# Nanobody design against a DNA-binding protein

The target is a DNA-binding protein, or possibly one domain of it.

Target sequence: MNNVKSYSPREQDYIRRVAGKVPADVMAAALGRTRNSLVNWANRHGISLRVPYGILKKHWPEYAEKMTKGGRNGAKER

Starting nanobody, with each chain numbered sequentially as shown: QVQLVESGGGLVQAGGSLRLSCAASGSTSRIVYMGWYRQAPGKQRELVAAIATFDVTLYGDFVKGRFTISRGNAKNTVYLQMNSLSVEDTAVYYCAALPLGGSTSVKFYWGQGTQVTVSS

Structure prediction before any mutation:
């Protein structure tokens, strides 16, 4: 058995409740896991960790600022 | 740059209750996860309880409904209500917080710890 980093039911519940709402590096830090571990787990379970721009803008302005620097007119998608 | 101050620890008889509090201060980015970890002698530090964004709560498996984390009225304050304490709960309890560092950098900050001792 090489599943030394299995996720507990409580960790899985947290991920499922906040996937798409919380940036992956914040989720991983909260769980005491690496970002790669979290991403791999989510991929295996068919869970997208992508946070749509509208949610980033509303709840994570620190992250959204980096995304808007790439836009030509500062356009917001989503 | 974040300072975390715990209080409420002490000596309690088995079956008793304690309430821990933690307040974060200093020049801070927004705190997006705050809670409690514990470490008993010879053991690894482990999650007790935390509140994350969207009021999502997490609890360590050993809590089994005996502890409740809540936000205080004061900004960046959390409480841990610990009921039905047993000698296995004896540990140093540390407050922990995740401020957003810079734009996207995150790392835990830790308090100095408060001793909880449960006597039989």
């Amino acid at each position: 058995m090489n599943n030394v980093k299995s996720y507990s039911p409580r960790e899985q519940d947290y991920i499922r409740r906040v996937a798409g709402k919380v940036p992956a590096d914040v989720m991983a830090a909260a769980l005491g896991r690496t970002r790669n571990s979290l991403v791999n787990w989510a991929n295996r379970h068919g869970i997208s960790l992508r946070v749509p721009y509208g949610i980033l803008k509303k709840h994570w302005p620190e992250y959204a600022e980096k995304m808007t620097k790439g836009g030509r007119n500062g356009a917001k998608e989503r | 740059q974040v300072q975390l101050v715990e209080s409420g620890g002490g000596l309690v008889q088995a079956g008793g209750s304690l309430r821990l509090s933690c307040a974060a201060s200093g020049s801070t980015s927004r705190i997006v996860y705050m809670g409690w970890y514990r470490q008993a002698p010879g053991k690894q530090r482990e999650l007790v309880a935390a509140i994350a964004t969207f009021d999502v709560t997490l609890y360590g498996d050993f809590v089994k409904g005996r502890f409740t984390i809540s936000r205080g009225n004061a900004k960046n304050t959390v409480y841990l209500q610990m009921n039905s304490l047993s000698v296995e709960d004896t540990a140093v309890y540390y407050c922990a917080a995740l401020p957003l560092g810079g734009s996207t950098s995150v790392k835990f900050y830790w308090g100095q710890g408060t001793q909880v001792t449960v006597s039989s």

All structures, and all judgments of whether a change strengthens, weakens or preserves binding, are computed rather than measured.

## CDR2 and CDR3

Trial 1 combines A52L, V56I and L58D in the binder's CDR2, and together they are predicted to boost binding. Binder A52 only grazes target Y14, whereas the longer L52 packs against target V22. Binder I56 keeps the valine's contacts with target Y14 and V18 but not R17, and D58 lies against target Y14 as the leucine does. Elsewhere, binder Y33 loses a hydrogen bond to the backbone of target A30. No single change can take the credit, and all three pass into the parent, the running best on which later trials build.

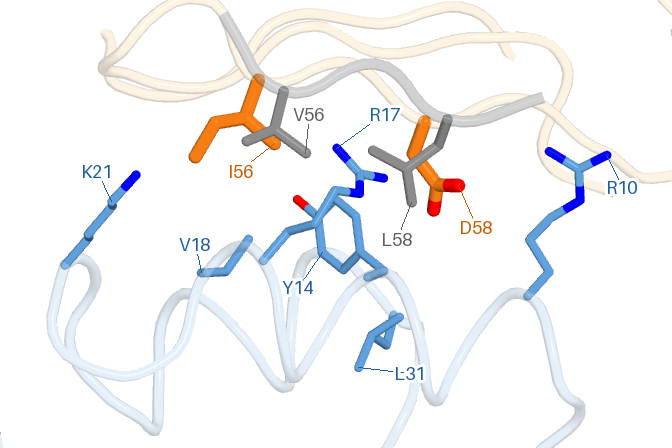
V56I and L58D are shown with old side chains in gray, new ones in orange, and target residues including R10, Y14, R17 and V18 in blue. The close-ups each come from a single predicted structure, whose polar contacts are dashed; some don't hold up in repeat predictions, and the text doesn't count them.

Trial 2, L100V in CDR3, is expected to hurt binding, so the leucine stays. L100 packs against target W60 and E62, while the shorter valine only brushes target V26, E62 and Y63. Binder T104 also loses its packing on target E62 and Y63 and its hydrogen bond to target K66. Reduced reach may leave the loop less well seated in this particular parent.

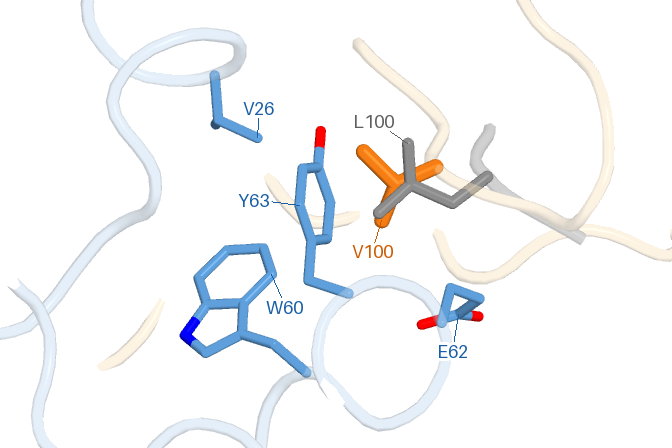
L100V is shown with target V26, W60, E62 and Y63.

In trial 3, Y59W in CDR2 makes the nanobody less likely to bind, by the model, and is dropped. The tyrosine has only a glancing contact with target R10. The tryptophan packs against target V18 and V22, and its backbone hydrogen-bonds to target R17. However, the binder shifts, separating its T53, F54 and I56 from target W60, K21 and V18, respectively. Accommodating the larger ring probably costs more than its new contacts return.

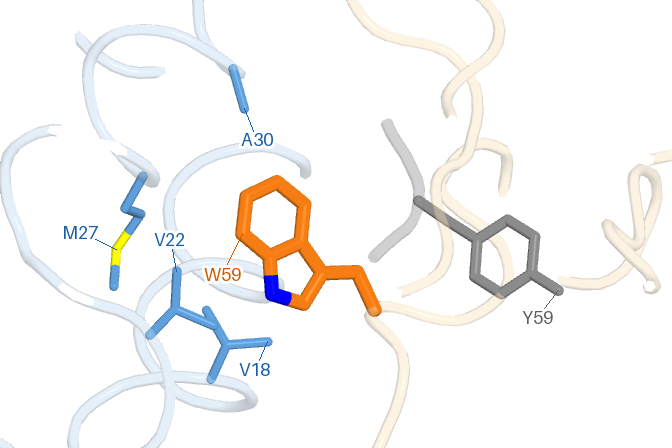
Y59W is shown with target V18, V22, M27 and A30, with the old binder laid onto the new pose.

Trial 4 introduces D58V, and the variant is predicted to bind much more weakly, so D58 is retained. Both side chains pack against target Y14, a contact that does not explain the difference. The loss of negative charge near target R10 and R17 is a plausible cause.

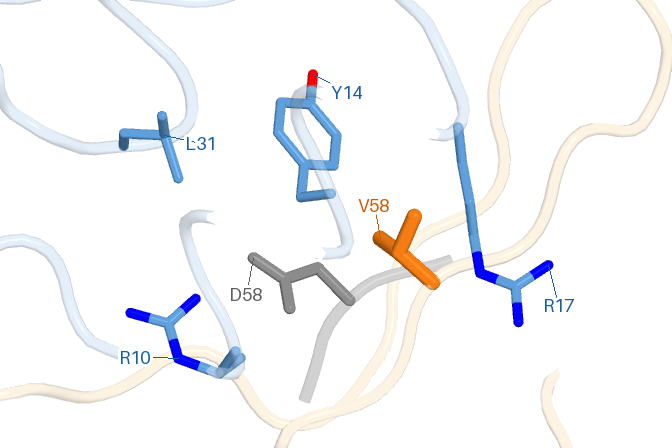
D58V is shown with target R10, Y14, R17 and L31.

Trial 5, V106L in CDR3, is expected to help and enters the parent. The valine packs against target D25 alone, whereas the leucine also reaches target V26. The extra carbon probably lets it bury more nonpolar surface on this helix.

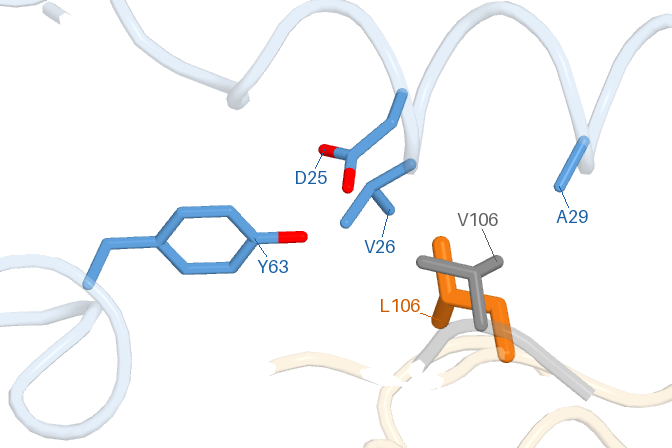
V106L is shown with target D25, V26, A29 and Y63.

## CDR1 beside target H59 and E62

In trial 6, R30K leaves predicted binding about the same, and the parent keeps R30. Like the arginine, the lysine forms a salt bridge with target E62 and a hydrogen bond to the backbone of target H59. It also packs against target W60, with no evident benefit. Either long, positively charged side chain appears to suit the site.

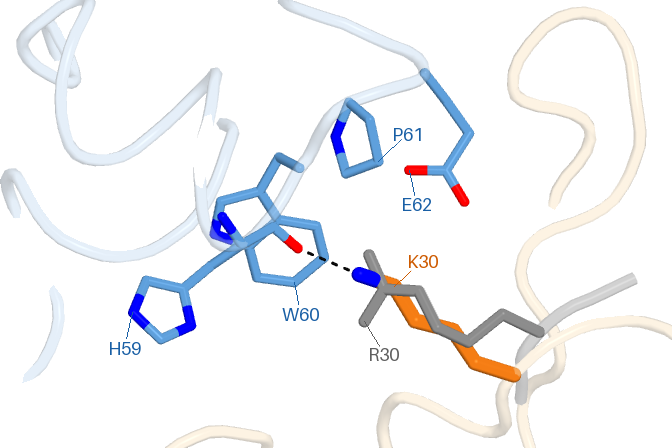
R30K is shown with target H59, W60, P61 and E62.

Trial 7, R30L, is predicted to diminish binding sharply and is discarded. Leucine can form neither the salt bridge with target E62 nor the side-chain hydrogen bond to target H59, which it scarcely reaches. Read alongside the lysine result, this suggests that these polar interactions are what make binder position 30 valuable.

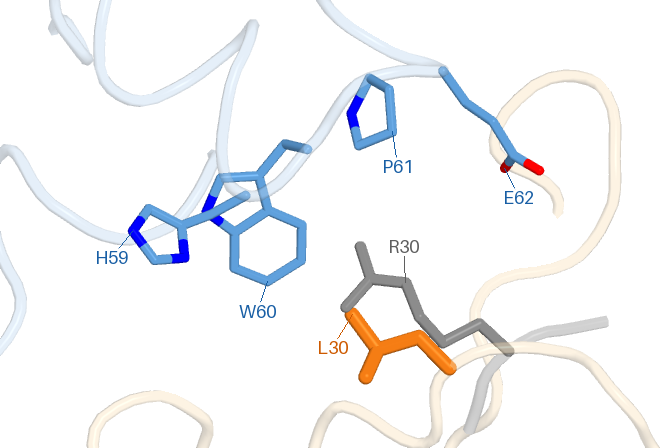
R30L is shown with target H59, W60, P61 and E62.

## CDR2 along target R17 to V22

Trial 8 makes the change T57Y, which has little effect on predicted binding and is not kept. Both residues hydrogen-bond to target R17 through their own backbone. That contact does not involve the side chain, which may explain why a much larger one is tolerated.

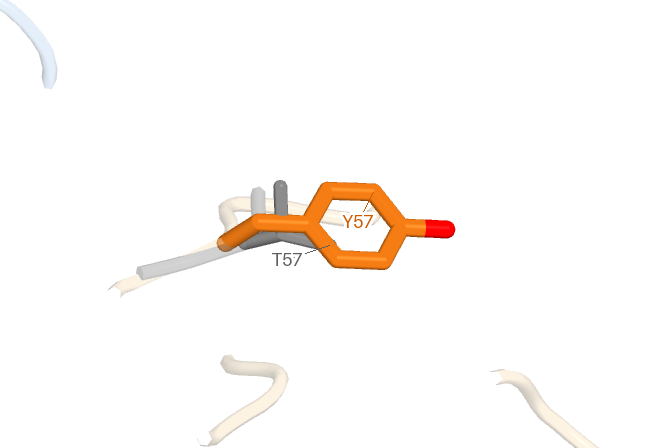
T57Y is shown, with no target residue close enough to be drawn.

With F54I in trial 9, the nanobody is predicted to bind more tightly and becomes the parent. The phenylalanine packs against target K21, H59 and W60. The isoleucine keeps these partners and adds target V22, although binder L52 loses its own contact with that valine. A compact, branched side chain may fit between these residues better than a flat ring.

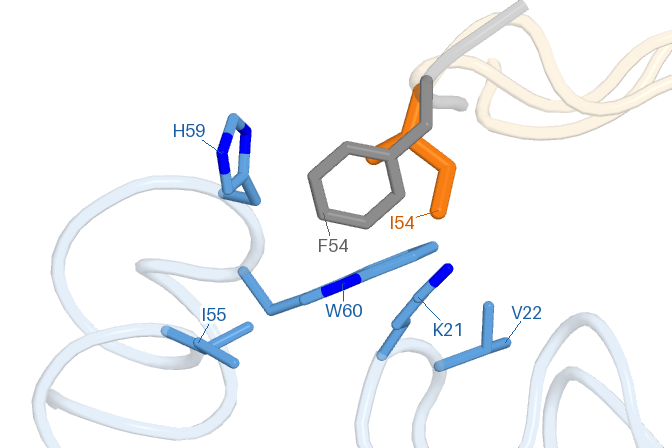
F54I is shown with target K21, V22, I55, H59 and W60.

## CDR3 near target K66 and CDR2 near target R10

Trial 10, T104G, is about neutral for predicted binding, and T104 remains. The threonine packs against target Y63 and hydrogen-bonds to target K66, while the glycine makes no lasting contact. Binder L98 gains packing on target A29, which may compensate, or the threonine's contacts may simply contribute little.

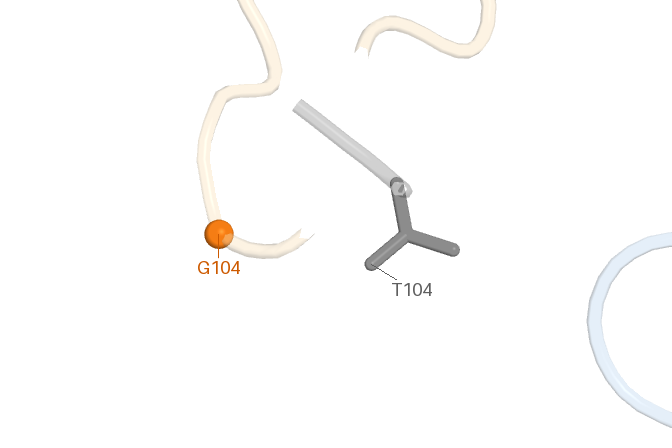
T104G is shown with the old binder laid onto the new pose and no target residue near enough to draw.

Trial 11 combines D58L, L100A and S103G, which together are expected to hurt binding severely and are not adopted. In the current parent, D58 forms a salt bridge with target R10 and packs against target Y14. Binder L100 rests on target E62 and Y63, and binder S103 grazes target K66. The variant cannot be placed reliably on the target, so its contacts are unknown. It gives up both a charge and nonpolar bulk, and this trial cannot separate their effects.

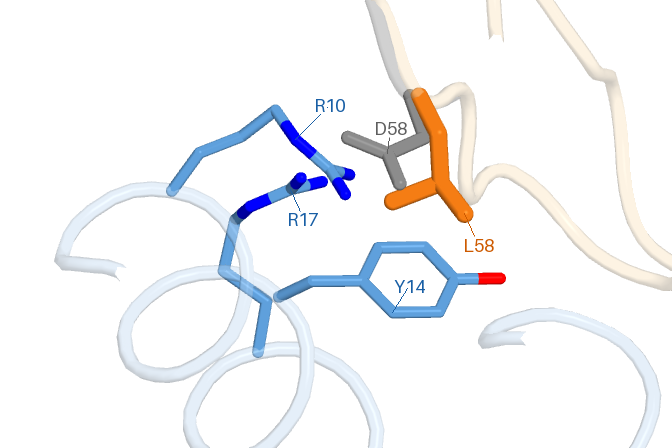
D58L is shown with target R10, Y14 and R17, with the variant laid onto the parent's pose.

Trial 12 alters the same positions with D58E, L100I and S103N, and predicted binding is essentially unchanged, so the parent stands. The glutamate preserves the salt bridge with target R10 and the packing on target Y14. The isoleucine contacts target W60 as well as E62 and Y63, and the asparagine's backbone hydrogen-bonds to target K66. Binder I54 loses touch with target V22. Conserving charge at position 58 and bulk at position 100 probably makes this set tolerable.

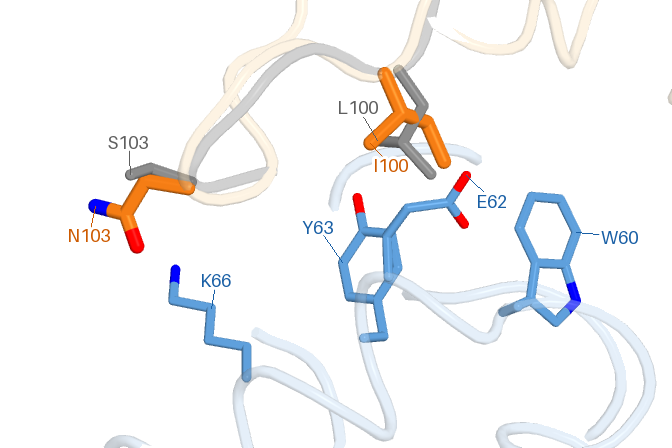
L100I and S103N are shown with target W60, E62, Y63 and K66.

Trial 13 applies D58L alone, giving a variant that is far less likely to bind, by the model, and is set aside. The leucine still packs against target Y14 but cannot pair with target R10. Binder D61 in the framework takes up a salt bridge with that arginine, apparently without making up the loss. With valine also faring badly, the likely requirement is a negative charge at position 58 itself. This change could be enough to account for trial 11.

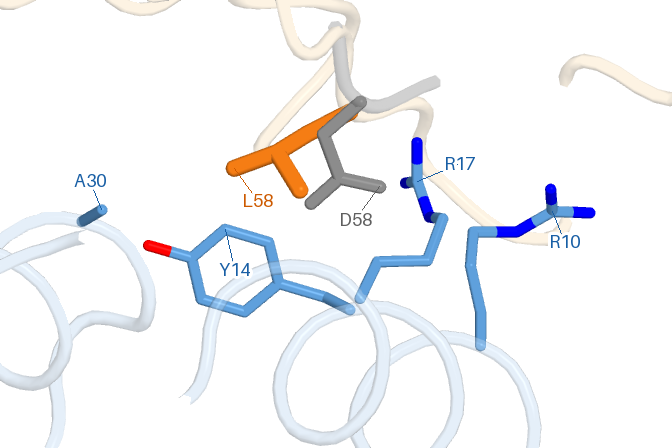
D58L is shown with target R10, Y14, R17 and A30.

Trial 14 repeats L100V on the current parent, where predicted binding stays about level, and L100 is kept. The valine holds the leucine's contact with target E62 but loses target Y63. It makes firmer contact than in trial 2, so the cost of shortening this side chain seems to depend on its surroundings. The parent has since acquired V106L and F54I, but neither is isolated as the reason.

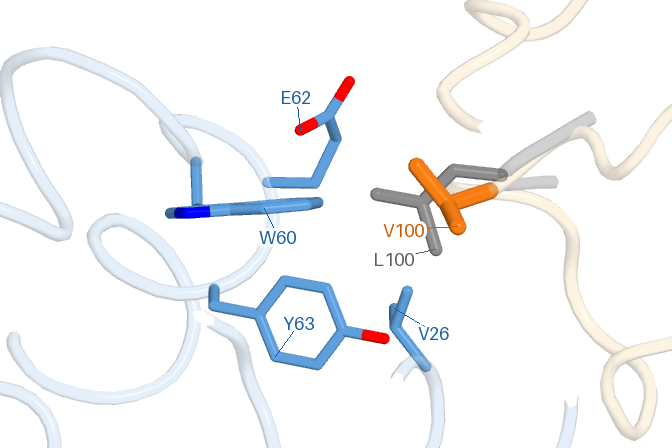
L100V is shown with target V26, W60, E62 and Y63.

In trial 15, I54F, D58L and T104G together are predicted to diminish binding greatly, and none is carried forward. The changes affect the parent's packing around target V22 and W60, its salt bridge with target R10 and its hydrogen bond to target K66. No dependable model of the new complex emerges. D58L is the likeliest main cause given trial 13, though undoing F54I may add to the loss.

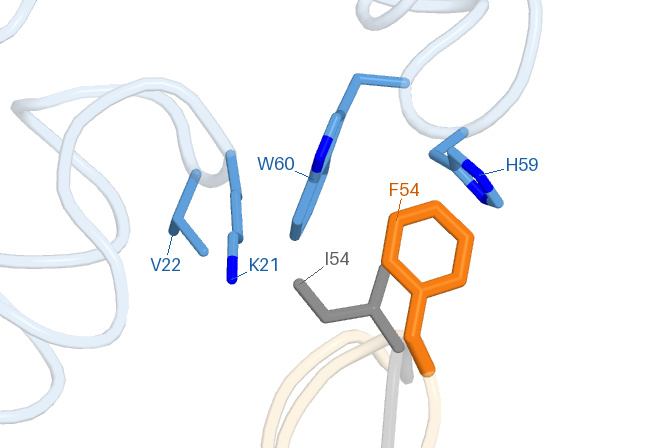
I54F is shown with target K21, V22, H59 and W60, with the variant laid onto the parent's pose.

## The base of CDR3, and CDR1

Trial 16, P99T, is predicted to boost binding and joins the parent. Neither proline nor threonine makes a persistent contact with the target, so direct contacts do not explain the gain. The neighboring binder residue L98 now packs against target A29, and releasing the proline's backbone constraint may let CDR3 settle more favorably.

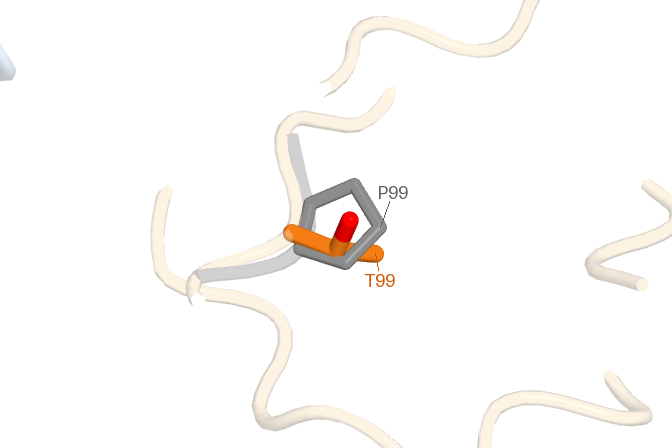
P99T is shown, with no target residue close enough to be drawn.

Trial 17 combines R30L, L98I and F108Y, and the variant is predicted to bind far more weakly, leaving the parent in place. Binder positions 98 and 108 both keep their packing on target A29, and the tyrosine adds a hydrogen bond to that residue's backbone. Binder L30 loses the arginine's salt bridge with target E62 and its hydrogen bond to target H59. Trial 7 points to R30L as the probable cause, while the separate effects of the other two changes remain unknown.

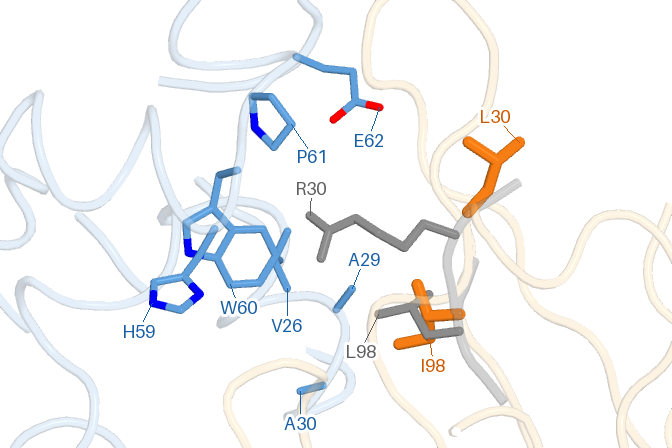
R30L and L98I are shown with target residues including A29, A30, H59 and E62.

## The whole interface

The best design comes from trial 16 and carries A52L, F54I, V56I, L58D, P99T and V106L. It is predicted to bind much more tightly than the starting nanobody, and its interface is modeled with confidence.

Final sequence: QVQLVESGGGLVQAGGSLRLSCAASGSTSRIVYMGWYRQAPGKQRELVAAILTIDITDYGDFVKGRFTISRGNAKNTVYLQMNSLSVEDTAVYYCAALTLGGSTSLKFYWGQGTQVTVSS

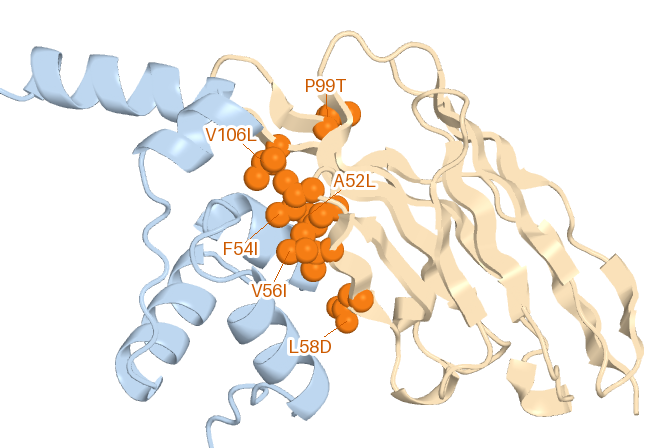
The final complex is shown with the target in pale blue, the binder in pale orange and the side chains that differ from the start as orange spheres.

The predictions favor a binder with two charged anchors. One is an acidic residue at position 58 facing target R10: aspartate, or glutamate, which is tested only in combination. The other is arginine or lysine at position 30, facing target E62 and the backbone of target H59.

Around these anchors, the predictions favor aliphatic packing. Isoleucine suits binder position 54 among target K21, V22, H59 and W60, and leucine suits position 106 against target D25 and V26. A leucine-sized side chain is the safer choice at position 100, against target W60, E62 and Y63. Binder L52 and I56 are supported only as part of a group. Threonine is preferred to proline at binder position 99, while positions 57 and 104 tolerate the substitutions tried.

The changes to avoid, by the model, are nonpolar replacements at either charged anchor and, less severely, a tryptophan at binder position 59 that displaces the surrounding packing.